Biochemist: The target is the bacterial transposase for insertion sequence element IS904.

Target sequence: MHRRPSKQQVEREILSEKIKAVFHEHKGRYGAVRITKVLHNTGIMTNTKRVGKLMHLMGLYAKGSRYKYKHYNRKGASLSRPNLINQIFKATAPNKVWLGDMTYIPTKEGTLYLAVNIDVFSRKIVGWSMSSRMQDKLVRDCFLQACGKEHPQPGLIVHTDQGSQYTSSRYQSTLRQVGAQSSMSRKGNPYDNAMMESFYKTLKRELINDAHFETRAEATQEIFKYIETYYNTKRMHSGLDYKSPKDFEKYNS

Starting minibinder: DPNRKTTIWLLKFGDTYYILPITNYIDKKTGKPTFDAGFALFTKDKALFEAKAEEFRKYHPVVE

A model of the two together, with the target as the first chain:
């Protein structure tokens, strides 16, 4: 006797295929919570528990579900630059406050250094620069790229740690030339650590840790693609009500 | 500058076009070879992309 699948069996199979499609569209980066949000945005009625159960049954696990992020030590020193942190927490529009930081990317060819600027309002990466050298030019080029894309008004605050790249006279002069103000964290500021650490943690979990870059040029292309075509435009963030940075900026500015 | 070599990568991801300069030069301060990357343009406007790409082709090697 050949029975037709029940309505419930058909619905489960359809939901499972949709979950699988979203999982692979995001290259295995999304877990049950974010997949459920994607499905809700397309009008599918479900919940995180059901999505998580179906993912487990299909053997689908988000990247880095078993990975521990290693904290970077940041060495601080007393500096003369003001800490404008209270003004930073009140960013209510794009391009009022940017964070700046750097990280390391391994390649077989050698280390690639990445500098970024992050808009505090939207968490959008507004500028990036990559180099084989960790010098003041790296962070200066990142800032100038962001200015060329975003056209900030005078009075922009750029907040960084006390790294020598950010304290250099060349970098500071560049900020002054566009009417930007430099702000520097003191040791142990939880807000600065949380937002920038979140981006680098996500980048490493979702792209870098599984990559085996042969060259700096290859790494540059993949990081550029990740920032511009995924992180800024598609990747949901819990701190942005599960919107991408560009969607959040569009709806809230 | 003859010590600065820029190659332009022309890329399309989805409906967006990108122009990515890759620059290699000798750092005058240290004498060491240096690799730098940034981007010059992103746009959904194909005509703007093609015009800017043609401008870059006049002065730089291009990889598509």
């Amino acid at each position: 006797m050949h029975r037709r699948p029940s309505k419930q069996q058909v619905e489960r199979e359809i939901l499972s295929e949709k979950i699988k499609a979203v999982f692979h569209e995001h290259k295995g980066r999304y877990g049950a919570v974010r997949i459920t949000k994607v499905l809700h945005n397309t009008g599918i009625m479900t919940n995180t528990k059901r999505v998580g159960k179906l993912m487990h049954l299909m053997g689908l696990y988000a990247k880095g579900s078993r990975y521990k992020y290693k904290h970077y030590n940041r060495k601080g020193a007393s500096l003369s630059r003001p800490n404008l942190i209270n003004q930073i927490f009140k960013a209510t529009a794009p391009n009022k406050v940017w964070l700046g930081d750097m990280t390391y990317i391994p390649t077989k060819e050698g280390t690639l250094y990445l500098a970024v600027n992050i808009d505090v309002f939207s968490r959008k990466i507004v500028g990036w620069s990559m180099s084989s050298r960790m010098q003041d030019k790296l962070v200066r080029d990142c800032f100038l790229q962001a200015c060329g894309k975003e056209h900030p008004q005078p009075g922009l605050i750029v907040h960084t740690d006390q790294g020598s790249q950010y304290t250099s006279s060349r970098y500071q002069s560049t900020l002054r030339q566009v009417g930007a103000q430099s702000s520097m964290s003191r040791k142990g500021n939880p807000y600065d650590n949380a937002m920038m650490e979140s981006f680098y943690k996500t980048l490493k979990r979702e792209l870098i840790n599984d990559a085996h870059f042969e060259t700096r040029a290859e790494a540059t292309q993949e990081i550029f693609k990740y920032i511009e075509t995924y992180y800024n435009t598609k990747r949901m963030h819990s701190g942005l009500d599960y919107k991408s940075p560009k969607d959040f900026e569009k709806y809230n500015s | 500058d003859p010590n600065r070599k820029t190659t332009i990568w022309l890329l399309k991801f989805g409906d967006t076009y990108y122009i990515l300069p890759i620059t290699n030069y000798i750092d005058k301060k240290t004498g060491k070879p240096t690799f730098d990357a940034g981007f010059a343009l992103f746009t959904k406007d194909k005509a703007l992309f093609e015009a800017k790409a043609e401008e870059f082709r006049k002065y730089h090697p291009v990889v598509e």

Structural biologist: All structures and binding effects discussed here are computed, not measured.

Biochemist: What does p.Phe35Thr do to the binder?

Structural biologist: Binder Phe35 rests against target Leu112, Arg216, Ala217 and Thr220, while its backbone hydrogen-bonds to Ser131 and Ser132. The variant ranks lower than the start and has no reliable binding position. Threonine is probably too small to fill the ring's space.

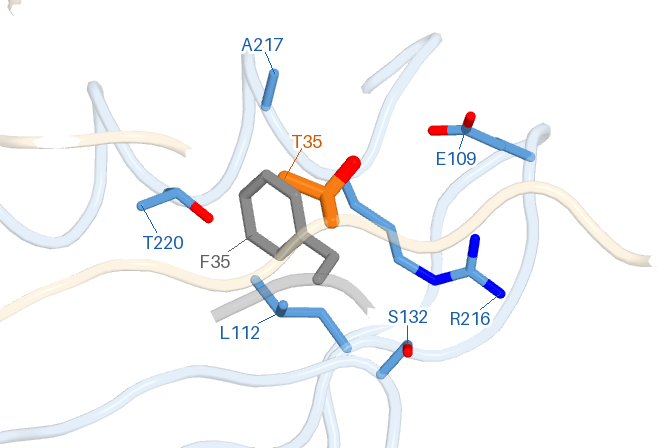
The p.Phe35Thr edit near target Leu112, Arg216 and Thr220, with the old side chain gray, the new one orange and target residues blue. Dashes in these pictures mark polar contacts in a single prediction; some don't hold up in repeat predictions, and the text doesn't count them.

Biochemist: How about p.Phe13Asn?

Structural biologist: Phe13, on the binder's first strand, lies against target helix residues Phe224, Lys225 and Thr229. The edit is predicted to be harmful. Its new contacts are uncertain, but a small amide likely covers this patch poorly.

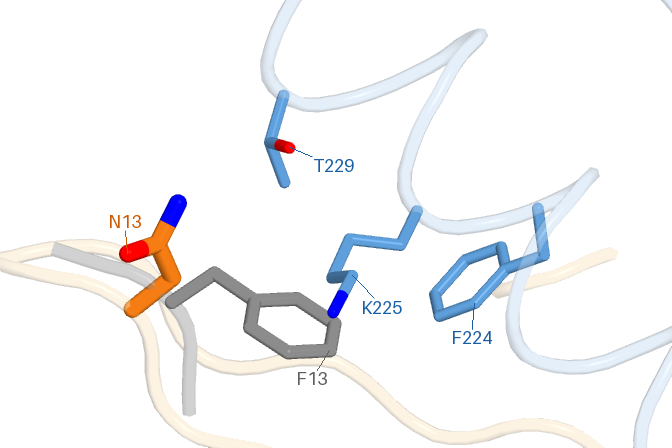
The p.Phe13Asn variant overlaid on the earlier pose, beside target Phe224, Lys225 and Thr229.

Biochemist: And p.Gly38Val?

Structural biologist: Gly38, in a binder loop, only grazes target Trp128 and Gln145. This variant ranks lower and cannot be placed with confidence. A branched side chain may crowd the site or restrict a bend that glycine allows.

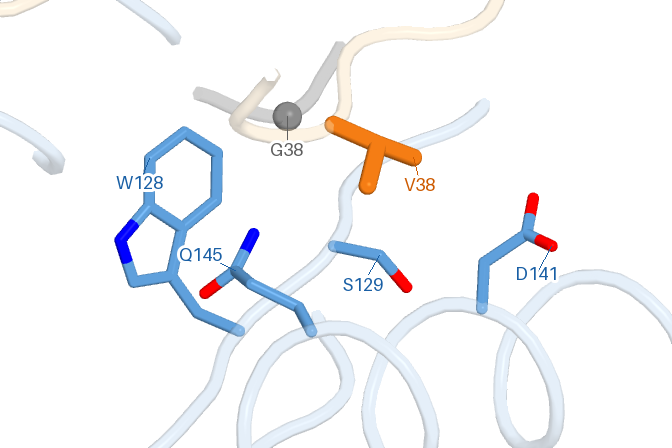
The p.Gly38Val edit with target Trp128, Ser129, Asp141 and Gln145.

Biochemist: What happens with p.Phe13Asp?

Structural biologist: It replaces the same ring that meets target Phe224, Lys225 and Thr229. The variant is predicted to bind more weakly, and its placement is unclear. Together with asparagine, aspartate suggests that this position needs nonpolar bulk.

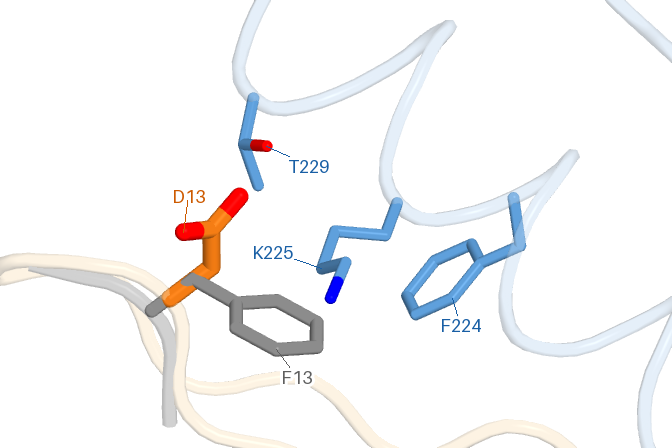
The p.Phe13Asp variant superimposed on the earlier pose, with target Phe224, Lys225 and Thr229.

Biochemist: What about p.Ala37Ser?

Structural biologist: Ala37, on the binder's third strand, touches target Met130 and pairs with it through a backbone hydrogen bond. Serine ranks lower, so the start remains the running best. No dependable arrangement emerges, though burying a hydroxyl here could be costly.

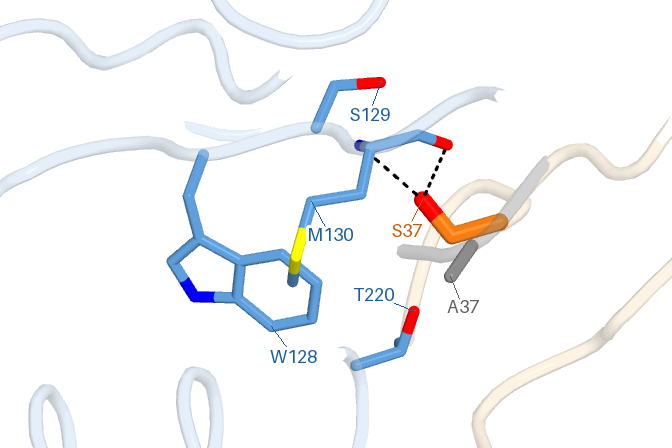
The p.Ala37Ser edit beside target Trp128, Met130 and Thr220.

Biochemist: How does p.Phe39Leu fare?

Structural biologist: Binder loop residue Phe39 leans on target Gln145. The variant ranks far higher and becomes the running best. Leu39 keeps that contact and adds target Trp128, perhaps because its smaller, branched side chain settles where a flat ring cannot.

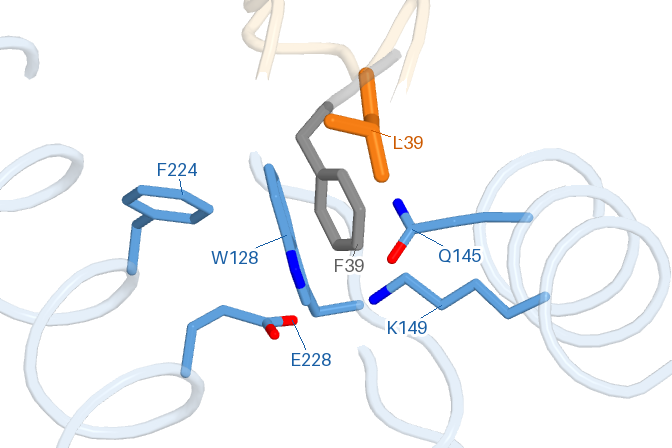
The p.Phe39Leu edit among target Trp128, Gln145 and Phe224.

Biochemist: What follows from p.Thr34Glu?

Structural biologist: Thr34, on the binder's third strand, touches Arg133 in a target loop. The edit is predicted to be helpful and is carried forward with Leu39. Glu34 retains that contact, forms a salt bridge with Arg133 and hydrogen-bonds to target Ser132, so charge pairing is a plausible reason. Elsewhere, binder Ile22 and Ala37 gain contact with target Ala217 and Thr220 respectively, while binder Trp9 loses both.

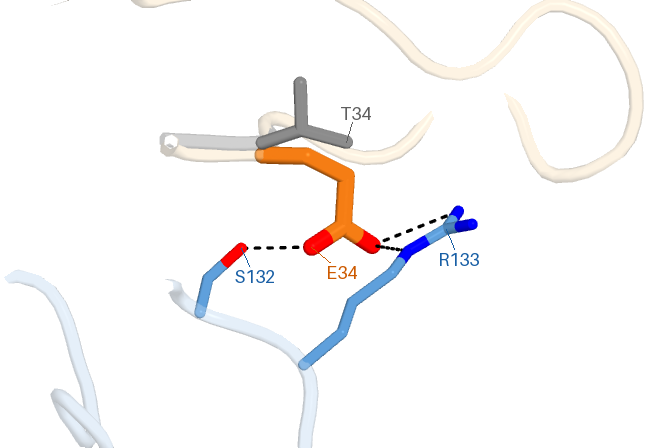
The p.Thr34Glu edit with target Ser132 and Arg133.

Biochemist: And p.Leu39Tyr?

Structural biologist: Binder Leu39 sits against target Trp128 and Gln145. Tyrosine ranks lower, so leucine stays. Tyr39 meets target Leu144 instead, and binder Asp36 trades its hydrogen bond to target Ser131 for a salt bridge with Lys137, close to the like-charged Asp141. As with phenylalanine, an aromatic ring seems to fit less well beside Trp128.

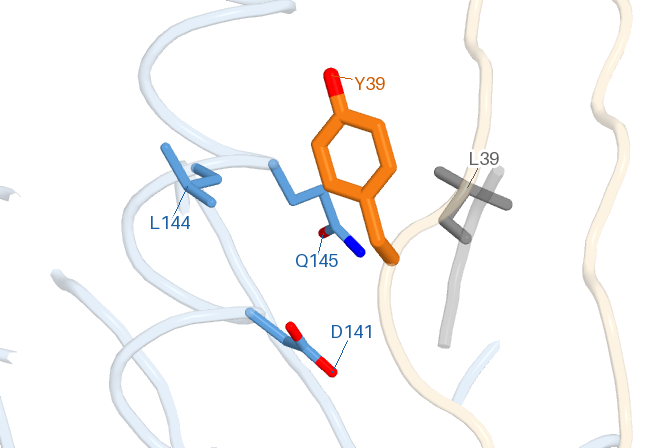
The p.Leu39Tyr edit near target Asp141, Leu144 and Gln145, with the old binder overlaid on the new pose.

Biochemist: What does p.Asp27Thr do?

Structural biologist: Asp27, on the binder's second strand, forms a salt bridge with target Arg133. The edit is predicted to be harmless, but offers no gain and is not kept. Thr27 makes no consistent target contact. Binder Glu34 also pairs with that arginine, which may make the lost bridge dispensable.

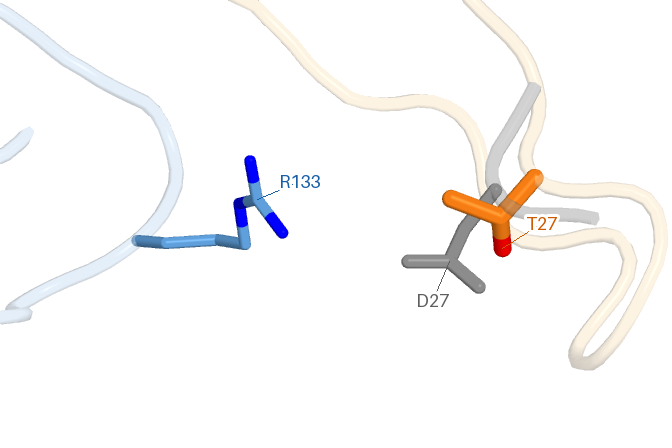
The p.Asp27Thr edit beside target Arg133.

Biochemist: How about p.Phe35Gln?

Structural biologist: In the running best, Phe35 nestles among target Leu112, Ser131, Arg216, Ala217 and Thr220. The variant is predicted to bind far more weakly. Gln35 preserves the backbone hydrogen bonds and adds bonds to target Thr220 and the backbone of Arg216 and Ala217. However, only its packing against Arg216 survives, and binder Ala37 loses touch with Thr220. As threonine also suggests, polar groups apparently cannot replace the buried ring.

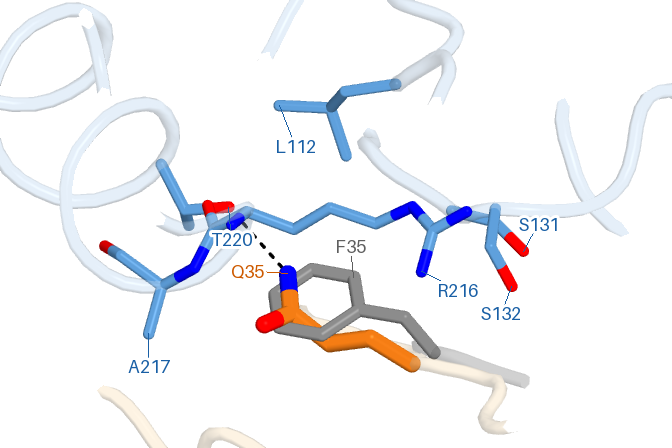
The p.Phe35Gln edit among target Leu112, Arg216, Ala217 and Thr220.

Biochemist: What happens with p.Ala37Tyr?

Structural biologist: Binder Ala37 pairs with the backbone of target Met130 and now touches Thr220. This variant ranks far lower, with no trustworthy placement. Tyrosine probably overfills the space, and the serine result suggests that the site also prefers nonpolar chemistry.

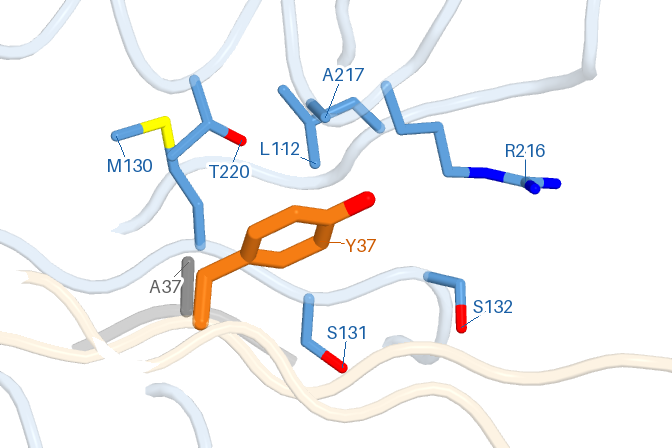
The p.Ala37Tyr edit with target Leu112, Met130 and Thr220.

Biochemist: And p.Asn24Asp?

Structural biologist: Asn24, on the binder's second strand, just brushes target Glu109. The ranking is essentially unchanged, and asparagine stays. Asp24 has no steady partner, so the position probably contributes little. Elsewhere, binder Trp9 regains target Ala217 and Thr220, while binder Ile22 loses Ala217.

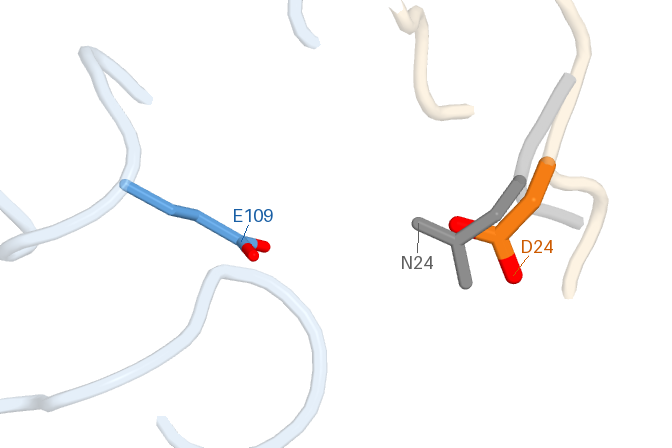
The p.Asn24Asp edit near target Glu109.

Biochemist: How does p.Trp9Tyr fare?

Structural biologist: Trp9, on the binder's first strand, contacts target helix residue Gln221. Tyrosine ranks higher and joins the running best. It touches the same glutamine, so its own contacts do not explain the gain. Binder Leu39 now reaches target Phe224, hinting that the smaller ring lets the binder settle differently.

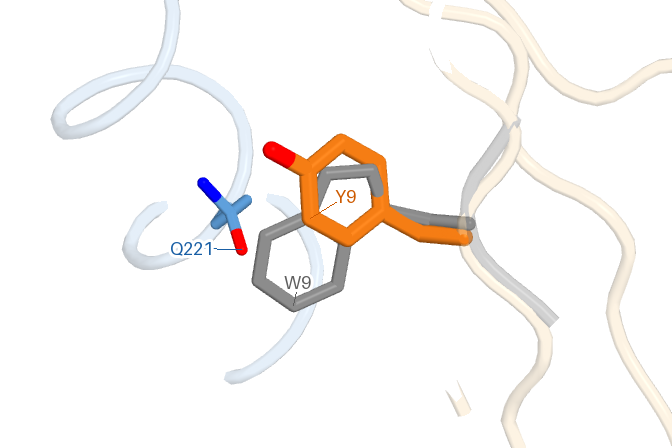
The p.Trp9Tyr edit beside target Gln221.

Biochemist: What about p.Leu11Tyr?

Structural biologist: Leu11, on that same binder strand, rests on target Phe224. The variant is predicted to bind more tightly, and the edit is kept. Tyr11 lies against target Phe224 and Lys225 and hydrogen-bonds to Gln221, while binder Phe13 recovers contact with Phe224 and Lys225. A broad ring with a polar tip seems to suit this partly polar helix face.

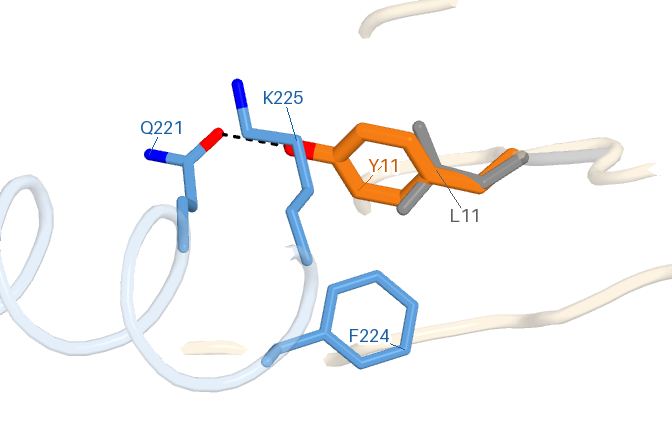
The p.Leu11Tyr edit with target Gln221, Phe224 and Lys225.

Biochemist: And p.Tyr11His?

Structural biologist: Binder Tyr11 spans target Gln221, Phe224 and Lys225. Replacing it is predicted to be harmful. His11 keeps the Gln221 hydrogen bond and the Phe224 contact but, like leucine, misses Lys225, so tyrosine's reach may matter. Other shifts could contribute: binder Leu20, Ile22 and Asp27 lose some packing, and binder Asp36 approaches target Lys137 and Asp141.

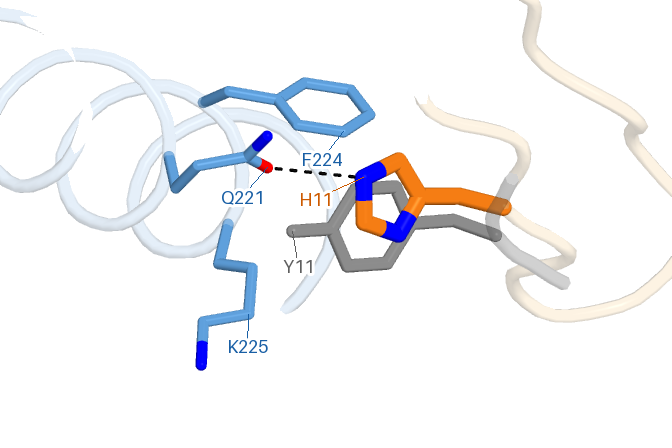
The p.Tyr11His edit beside target Gln221, Phe224 and Lys225.

Biochemist: Which design ranks highest overall?

Structural biologist: The one carrying p.Trp9Tyr + p.Leu11Tyr + p.Thr34Glu + p.Phe39Leu. It ranks far higher than the start, and its interface is predicted with confidence.

Its sequence: DPNRKTTIYLYKFGDTYYILPITNYIDKKTGKPEFDAGLALFTKDKALFEAKAEEFRKYHPVVE

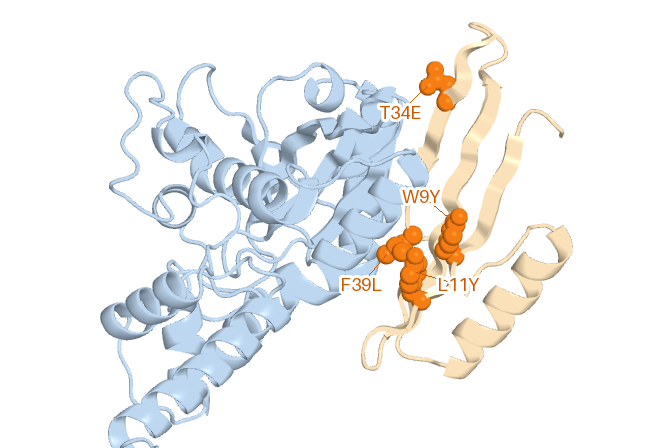
The whole final complex, with the target pale blue, the binder pale orange and side chains that differ from the start as orange spheres.

Biochemist: So what does this target want from a binder?

Structural biologist: The predictions favor a binder strand whose backbone pairs with target Met130 and Ser132. Along it, they favor glutamate at 34 beside target Arg133, phenylalanine at 35 between target Leu112 and the helix bearing Thr220, and a small, nonpolar alanine at 37. In the following binder loop, they prefer glycine at 38 and an aliphatic leucine at 39, against target Trp128, Gln145 and Phe224.

They also favor aromatic rings along the target helix from Gln221 to Thr229, supplied by binder Tyr9, Tyr11 and Phe13. Binder Tyr18, Leu20 and Ile22 add modelled contacts, though no variant tests them, while positions 24 and 27 tolerate the edits tried.

On these predictions, a binder should avoid small polar residues at 13, polar replacements for the ring at 35, a hydroxyl or bulk at 37, valine at 38 and aromatic rings at 39. Extra hydrogen bonds appear most useful when the nonpolar packing is preserved.